# An antibody Fv against a DUF4258 domain-containing protein

The target was a DUF4258 domain-containing protein: MEHDEESIIKNTRFRAHALQRMFQRRIQKDAVYQILVSGEVLEEYPDDLPYPSRLIMGWHEGRPLHVVAAFDSAERKEIVITVYEPDPNKWDLGLRRRRR

The starting Fv, numbered sequentially along each chain, was: VH: EVQLVESGGGLVQPGGSLRLSCAASGFSFEYYSIHWVRQAPGKGLEWVASIIAYFGSTYYADSVKGRFTISADTSKNTAYLQMNSLRAEDTAVYYCARFSFRRSGYLKSYWGQGTLVTVSS VL: DIQMTQSPSSLSASVGDRVTITCRASQSIYDNLAWYQQKPGKAPKLLIYSASTLESGVPSRFSGSRSGTDFTLTISSLQPEDFATYYCQQYLDFSPLTFGQGTKVEIK

Predicted structure:
Amino acid sequence: MEHDEESIIKNTRFRAHALQRMFQRRIQKDAVYQILVSGEVLEEYPDDLPYPSRLIMGWHEGRPLHVVAAFDSAERKEIVITVYEPDPNKWDLGLRRRRR
Amino acid sequence: EVQLVESGGGLVQPGGSLRLSCAASGFSFEYYSIHWVRQAPGKGLEWVASIIAYFGSTYYADSVKGRFTISADTSKNTAYLQMNSLRAEDTAVYYCARFSFRRSGYLKSYWGQGTLVTVSS
Amino acid sequence: DIQMTQSPSSLSASVGDRVTITCRASQSIYDNLAWYQQKPGKAPKLLIYSASTLESGVPSRFSGSRSGTDFTLTISSLQPEDFATYYCQQYLDFSPLTFGQGTKVEIK
């Protein structure tokens, strides 16, 4: 199910570590929210605990960004675990696939 | 129904100022990116500025940085474009637009009917 | 910024002709491209999104395609109501959104 901007903003939480990374890397919250709404899911981690998570990619102000978010199905909330600009030494195919 | 209505256009002298309004209805304005896109007579579309009111995040085209300020009043569901130090090349129809993107690749776009700004002696 | 280079800037064609308009992105944008139609005195109208998907209510004579960073809008049989200016728009990066320069289609 896809959520619009309002739904995502009202139902998303950030881990403290994610906020620290965003501050250090000058990544704004609005970029992360837009990626949660319209970003491309690159990988899924269904066995992650306490909630399954996935890696989502998008672009903001010319920067490619990766967002790892878990979904709490009971509360119907997104939990942003981490945000980073992908390293081209670790990712290929336009920063969408891990290098082996 | 999503609607966007621009107002505030008119004739102004070079170096002057003008404030445009974009009144939004049919959605919770503050959570969506609202854009100004302009079109000079006989020319193409040029993105000018955008705002997400909830975050206070603002973005500007290089051609207007330092001269234009985008803002919002969430109690009125209205975005504003304050245009200062106006030049002849700012003459255009100014559109207010909302672009909603979805993970599935869907794009929905909503446009007002535009308001004409003429910068002339 | 992602630049969109659109061609031709204008063209003239007869009713029934096949018309092709192209856009090239300055970098890969995958399928994040839209096509708009704009008639004089009106706001742009969305025709195609995701490079090739028709917006609801758009006649099937319009189609879009992608090859790498090259995108094509095709009108298979031009109709009198298709007199308009057409724009491509990338939406891979929405800060800023960028448009092609436009193609004016004139009916002979």

All structures and binding outcomes here were predicted by computer rather than measured.

## The CDR3 loops and the target's helices

The first step was heavy-chain F101M with light-chain S95T. F101, in CDR-H3, rested on target S38, and S95, in CDR-L3, shared a backbone hydrogen bond with target E61. The pair was predicted to strengthen binding and was carried forward. M101 stayed against S38, while T95 both bonded to E61's backbone and packed against that residue. Threonine's extra methyl may have helped, but the swaps were not tested separately.

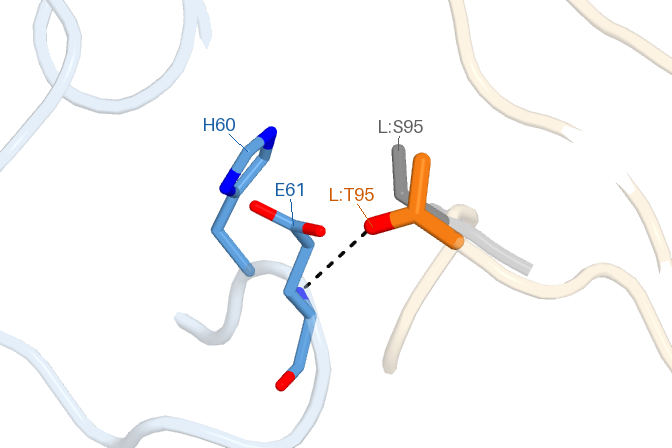
Light-chain S95T beside target H60 and E61, with the old side chain gray, the new one orange and the target blue. These views use one predicted model apiece and draw its polar contacts as dashes; the text goes by what most predictions agree on, which may be fewer bonds.

Next came heavy-chain Y32D/Y54F. Y32, in CDR-H1, hydrogen-bonded to target D4 and lay against E5 and E6; Y54, in CDR-H2, touched target I9. Predicted affinity fell sharply, and the model could not place the antibody reliably. Aspartate was the likelier culprit, since it would bring negative charge to an acidic patch, whereas phenylalanine could still cover I9.

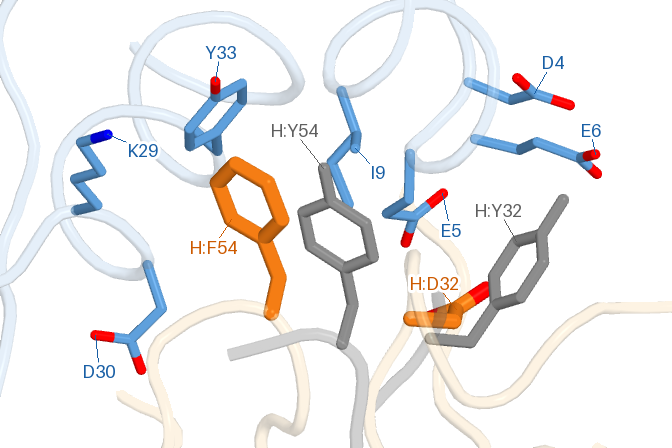
Heavy-chain Y32D/Y54F overlaid on the earlier pose, near target D4, E5, E6 and I9.

In heavy-chain F55L/S104F, the CDR-H2 phenylalanine had nestled among target I9, K29, D30 and Y33, while the CDR-H3 serine only grazed target E2. This was a far poorer predicted binder, with no dependable complex to inspect. Leucine may have covered the helical surface less well than a flat ring, or the new bulk at 104 may not have fitted.

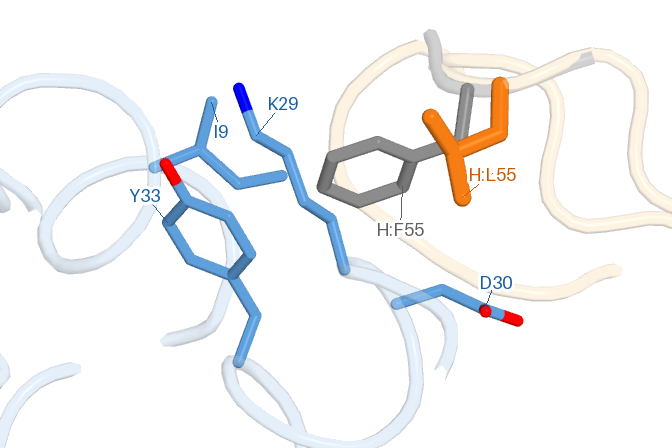
Heavy-chain F55L overlaid on the earlier pose, among target I9, K29, D30 and Y33.

Heavy-chain Y31F removed the hydroxyl from a CDR-H1 ring lying on target E6, I9 and K10. Predicted binding was essentially unchanged, and tyrosine stayed. Phenylalanine covered the same residues, and heavy-chain S100 picked up a hydrogen bond to target E5. The hydroxyl appeared dispensable.

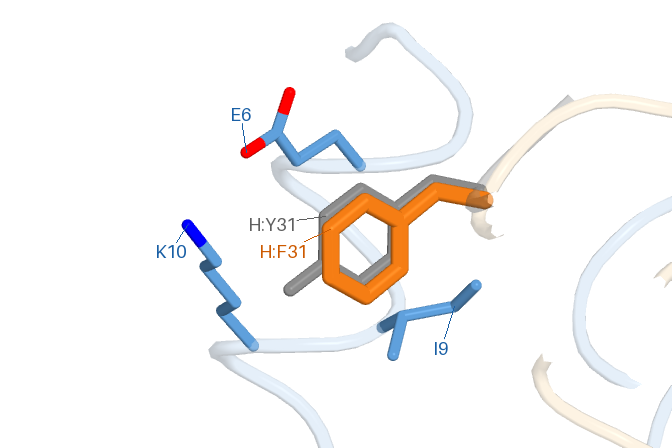
Heavy-chain Y31F against target E6, I9 and K10.

Heavy-chain S28N altered another CDR-H1 residue, which by now only brushed target E6. It performed about like the best design so far in silico and was not kept. Asparagine's contact was just as faint, suggesting that this edge position contributed little.

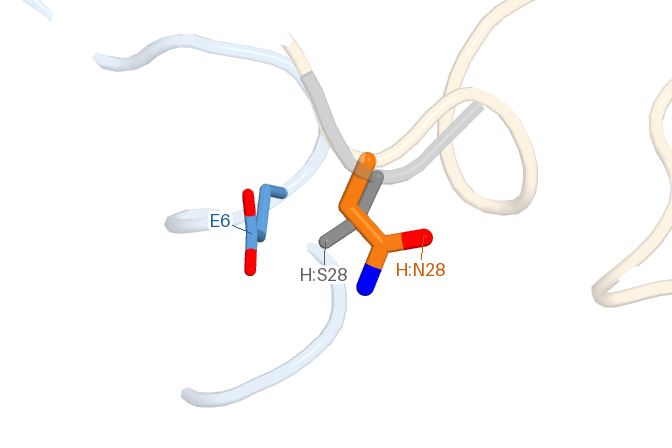
Heavy-chain S28N next to target E6.

## Around target D30 and the rim of the site

Light-chain F94Y added a hydroxyl to a CDR-L3 ring that at this point had no consistent contact with the target. The result was a better predicted binder and became the best design so far. Y94 hydrogen-bonded to target D30 and packed against Q34 and H60. Heavy-chain R102 also reached target V37, while heavy-chain M101 lost its packing on S38. The hydroxyl probably helped settle the ring on this polar surface.

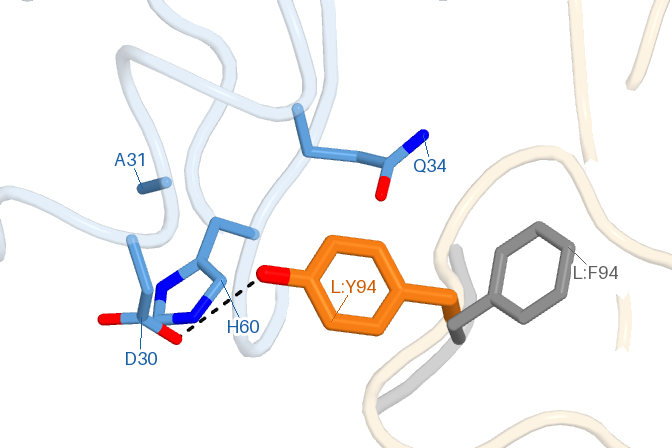
Light-chain F94Y among target D30, A31, Q34 and H60.

Heavy-chain S57D replaced a CDR-H2 serine that hydrogen-bonded to target D30. This single swap was predicted to weaken binding severely, leaving the antibody's placement uncertain. A hydroxyl can donate a hydrogen bond to a carboxylate; a second carboxylate normally cannot, and would probably be repelled.

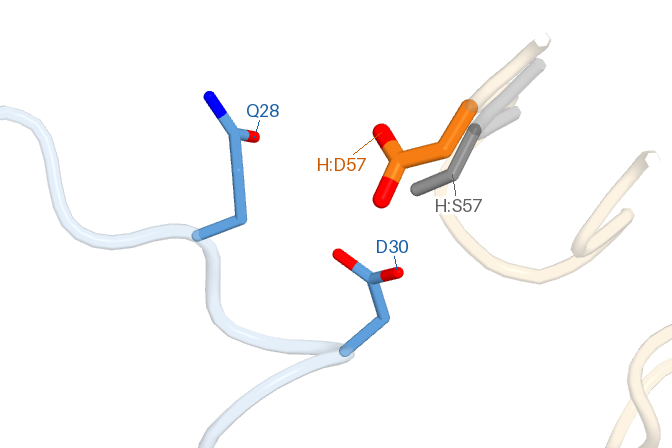
Heavy-chain S57D overlaid on the earlier pose, near target Q28 and D30.

Light-chain Y30F/D31N moved to CDR-L1, where Y30 leaned on target R96 and D31 had no lasting target contact. Predicted affinity held level, so neither swap was adopted. F30 still lay on R96 and N31 remained unengaged, although light-chain T95 lost its bond to target E61. Neither the hydroxyl nor the charge seemed important.

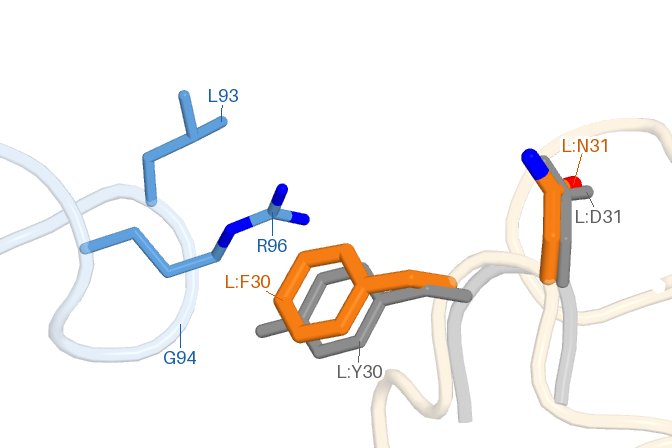
Light-chain Y30F/D31N near target L93, G94 and R96.

Heavy-chain Y31R/S57G changed both the ring on target E6, I9 and K10 and the serine bonded to target D30. It underperformed badly in silico and gave no trustworthy pose. Glycine could not supply the hydroxyl, while arginine gave up the ring and put positive charge near K10. Either could have been responsible.

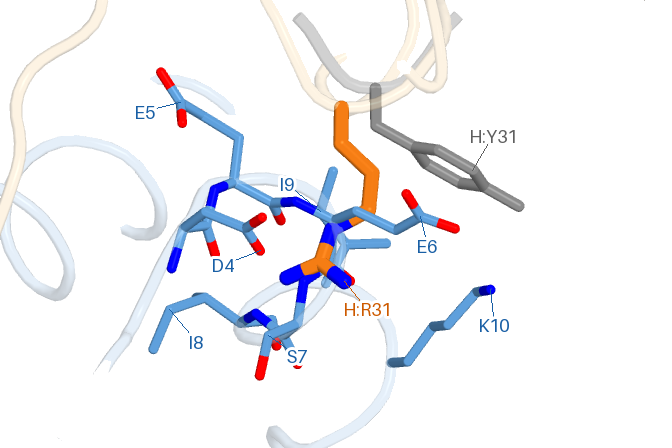
Heavy-chain Y31R overlaid on the earlier pose, near target E6, I9 and K10.

Heavy-chain Y31F/F55L combined swaps seen before, at the ring over target E6, I9 and K10 and the ring among target I9, K29, D30 and Y33. Predicted affinity dropped steeply, and the complex could not be modelled with confidence. Y31F had been neutral by itself, and both designs containing F55L had fared badly. That pointed to a need for the aromatic ring at 55, though F55L was never tried alone.

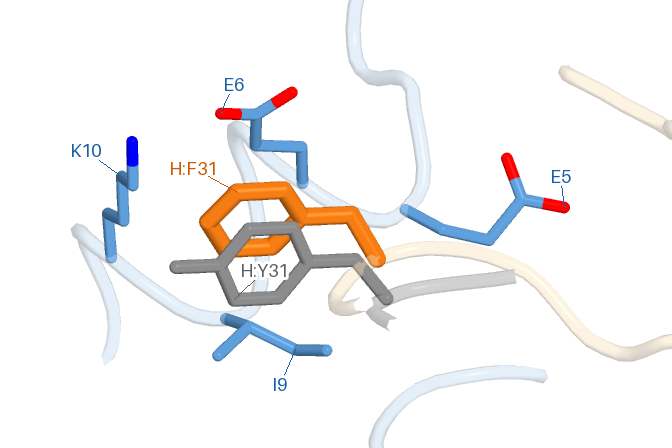
Heavy-chain Y31F overlaid on the earlier pose, near target E5, E6, I9 and K10.

## The CDR3 loops along target L36 to V41 and W59 to G62

The next step paired heavy-chain R103L with light-chain L92M. R103, in CDR-H3, hydrogen-bonded to the backbone of target L36 and G39 and touched S38 and V41, despite lying near the positively charged target R54. L92, in CDR-L3, sat against target W59. The pair was predicted to weaken binding greatly, and no reliable pose emerged. Arginine can reach far and donate hydrogen bonds to backbone carbonyls, which leucine's side chain cannot. That seemed a greater loss than exchanging one hydrophobic residue for another at 92.

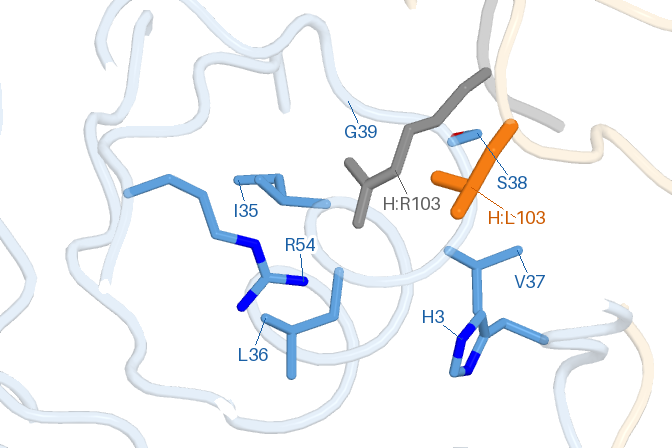
Heavy-chain R103L overlaid on the earlier pose, near target L36, V37, S38, G39 and R54.

Heavy-chain M101F with light-chain T95P revisited the positions of the first step. M101 now only skimmed target E5, Q34, V37 and S38, while T95 packed on target E61 and bonded to its backbone. This design outperformed the best design so far in silico and took its place.

The restored F101 made only slight contact with V37 and S38. P95 packed against target H60 and E61, with a backbone hydrogen bond to E61. Light-chain Y94 now bonded to target S38 and, through its own backbone, to Q34, and heavy-chain R103 gained a backbone bond with target V37. Proline may have stiffened CDR-L3 in a useful shape, although its effect was not isolated.

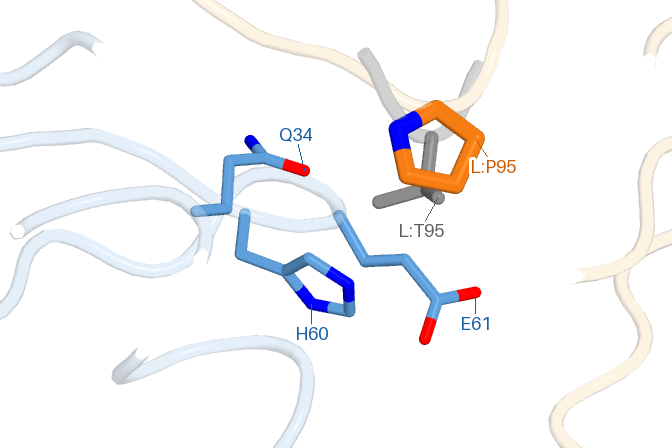
Light-chain T95P near target Q34, H60 and E61.

Light-chain Y94S/P95Q then replaced the tyrosine engaging target Q34 and S38 and the proline against target H60 and E61. Predicted affinity fell. S94 bonded to Q34 but no longer to S38, and Q95 barely reached Q34, H60 and E61. Heavy-chain I52 and R102 also lost their packing on target D30 and V37, respectively. A smaller residue beside a more flexible one probably fitted less snugly.

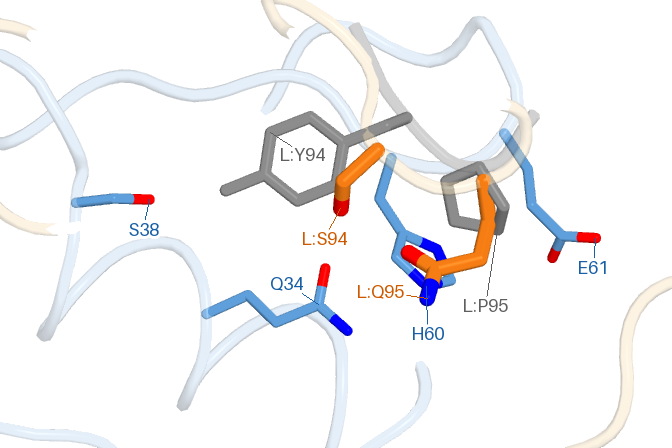
Light-chain Y94S/P95Q near target Q34, S38, H60 and E61.

Heavy-chain R103N came with light-chain Y94Q. The arginine bonded to the backbone of target L36 and V37 and lay on G39 and V41; the tyrosine again spanned target Q34 and S38. The variant was a much poorer predicted binder. N103 kept the backbone bond with V37 and touched S38 and G39, but lost L36 and V41. Q94 retained only the backbone bond to Q34. Main-chain bonds thus survived while side-chain contacts were lost, suggesting that polarity alone could not replace arginine's reach or tyrosine's ring, though the blame could not be divided.

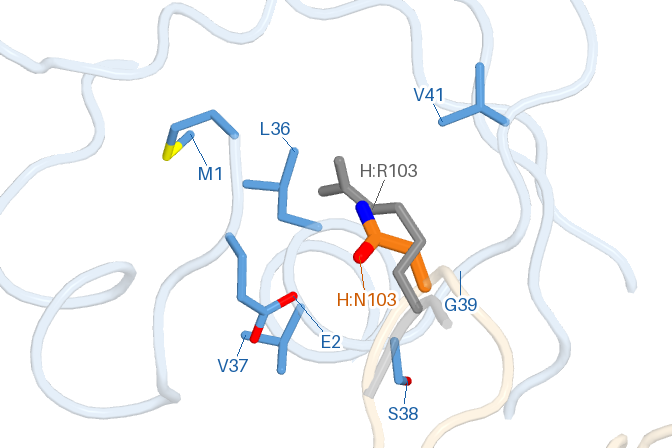
Heavy-chain R103N near target L36, V37, S38, G39 and V41.

## The light-chain edge and target D30

Light-chain Y30Q exchanged the ring on target R96 for an amide. The swap made no real difference to predicted binding and was left behind. Glutamine scarcely touched R96, so that packing was apparently worth little.

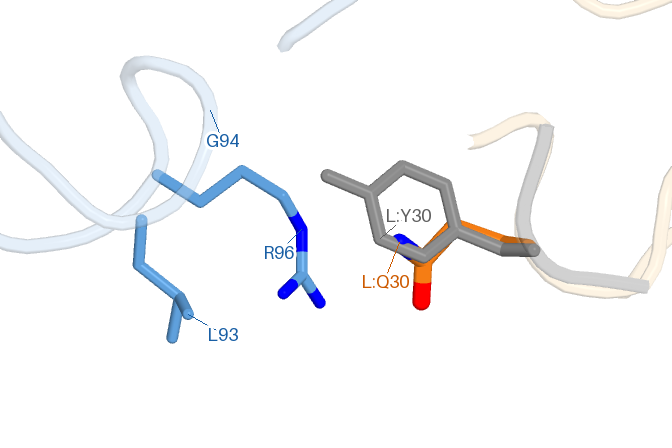
Light-chain Y30Q near target L93, G94 and R96.

Light-chain D93S shortened a CDR-L3 residue that lay against target W59 and hydrogen-bonded to the backbone of E61 and G62. Predicted affinity stayed about the same, and aspartate was retained. Serine preserved the W59 contact and the G62 bond, which seemed to be enough without the charge or the bond to E61.

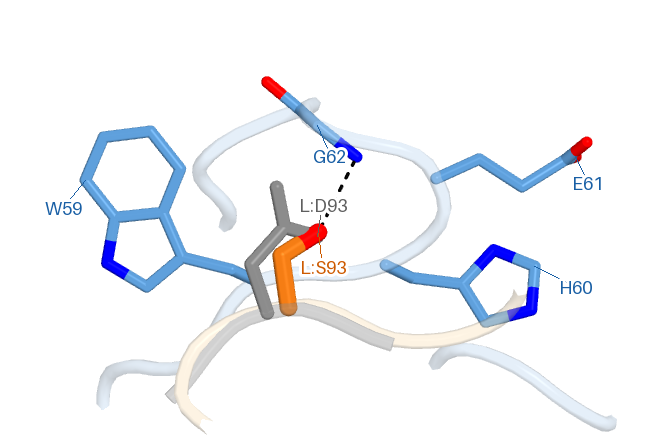
Light-chain D93S beside target W59, H60, E61 and G62.

Heavy-chain S57H with light-chain Y30E replaced the serine that touched and bonded to target D30 and the tyrosine on target R96. The combination fell far short in silico, with no credible pose. Position 30 had tolerated other swaps, so suspicion fell on the bulky histidine. Together with aspartate and glycine, it suggested that 57 needed to be both small and a hydrogen-bond donor, although only S57D was tested alone.

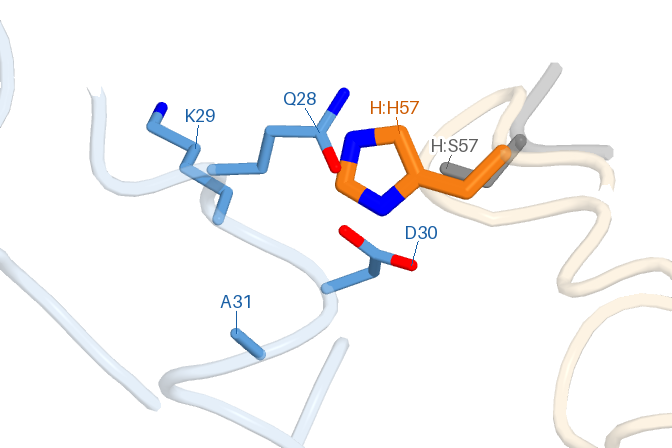
Heavy-chain S57H overlaid on the earlier pose, near target Q28, K29, D30 and A31.

## What this target wants from a binder

The best design overall came from the heavy-chain M101F and light-chain T95P step. It differed from the start only by light-chain F94Y/S95P, yet was a far better predicted binder, with a confidently modelled interface.

Its sequence was: VH: EVQLVESGGGLVQPGGSLRLSCAASGFSFEYYSIHWVRQAPGKGLEWVASIIAYFGSTYYADSVKGRFTISADTSKNTAYLQMNSLRAEDTAVYYCARFSFRRSGYLKSYWGQGTLVTVSS VL: DIQMTQSPSSLSASVGDRVTITCRASQSIYDNLAWYQQKPGKAPKLLIYSASTLESGVPSRFSGSRSGTDFTLTISSLQPEDFATYYCQQYLDYPPLTFGQGTKVEIK

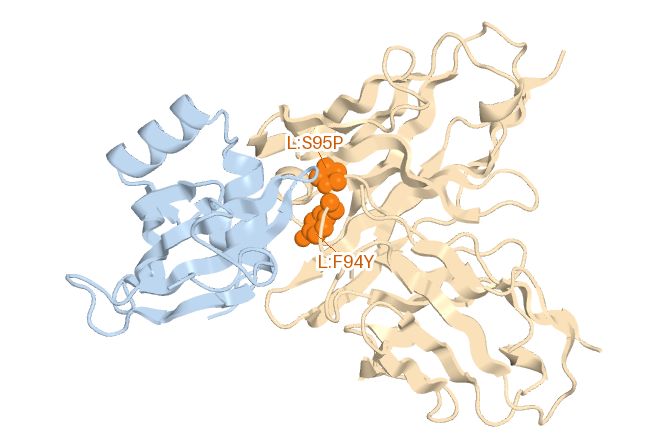
The whole final complex, with the target pale blue, the binder pale orange and side chains that differ from the start as orange spheres.

On the heavy chain, the predictions favored aromatic rings against the target's helices: tyrosine or phenylalanine at 31, phenylalanine at 55, and probably tyrosine at 32. They favored a small hydroxyl at 57 facing target D30 and a long arginine at 103 reaching the target backbone around L36. Heavy-chain Y59, bonded to target Q28, D30 and H60, and R102, salt-bridged to target E5, also carried the modelled interface but were never varied.

On the light chain, the predictions favored tyrosine at 94, offering both a ring and a hydroxyl near target Q34, and proline at 95 against target H60 and E61. Light-chain 30, 31 and 93 and heavy-chain 28 showed some latitude.

Above all, the predictions argued against an acidic side chain facing target D30. With less certainty, because those swaps came in pairs, they also argued against an acid beside target D4 to E6, glycine or bulk at heavy-chain 57, loss of the ring at heavy-chain 55, and shorter side chains at heavy-chain 103 or light-chain 94.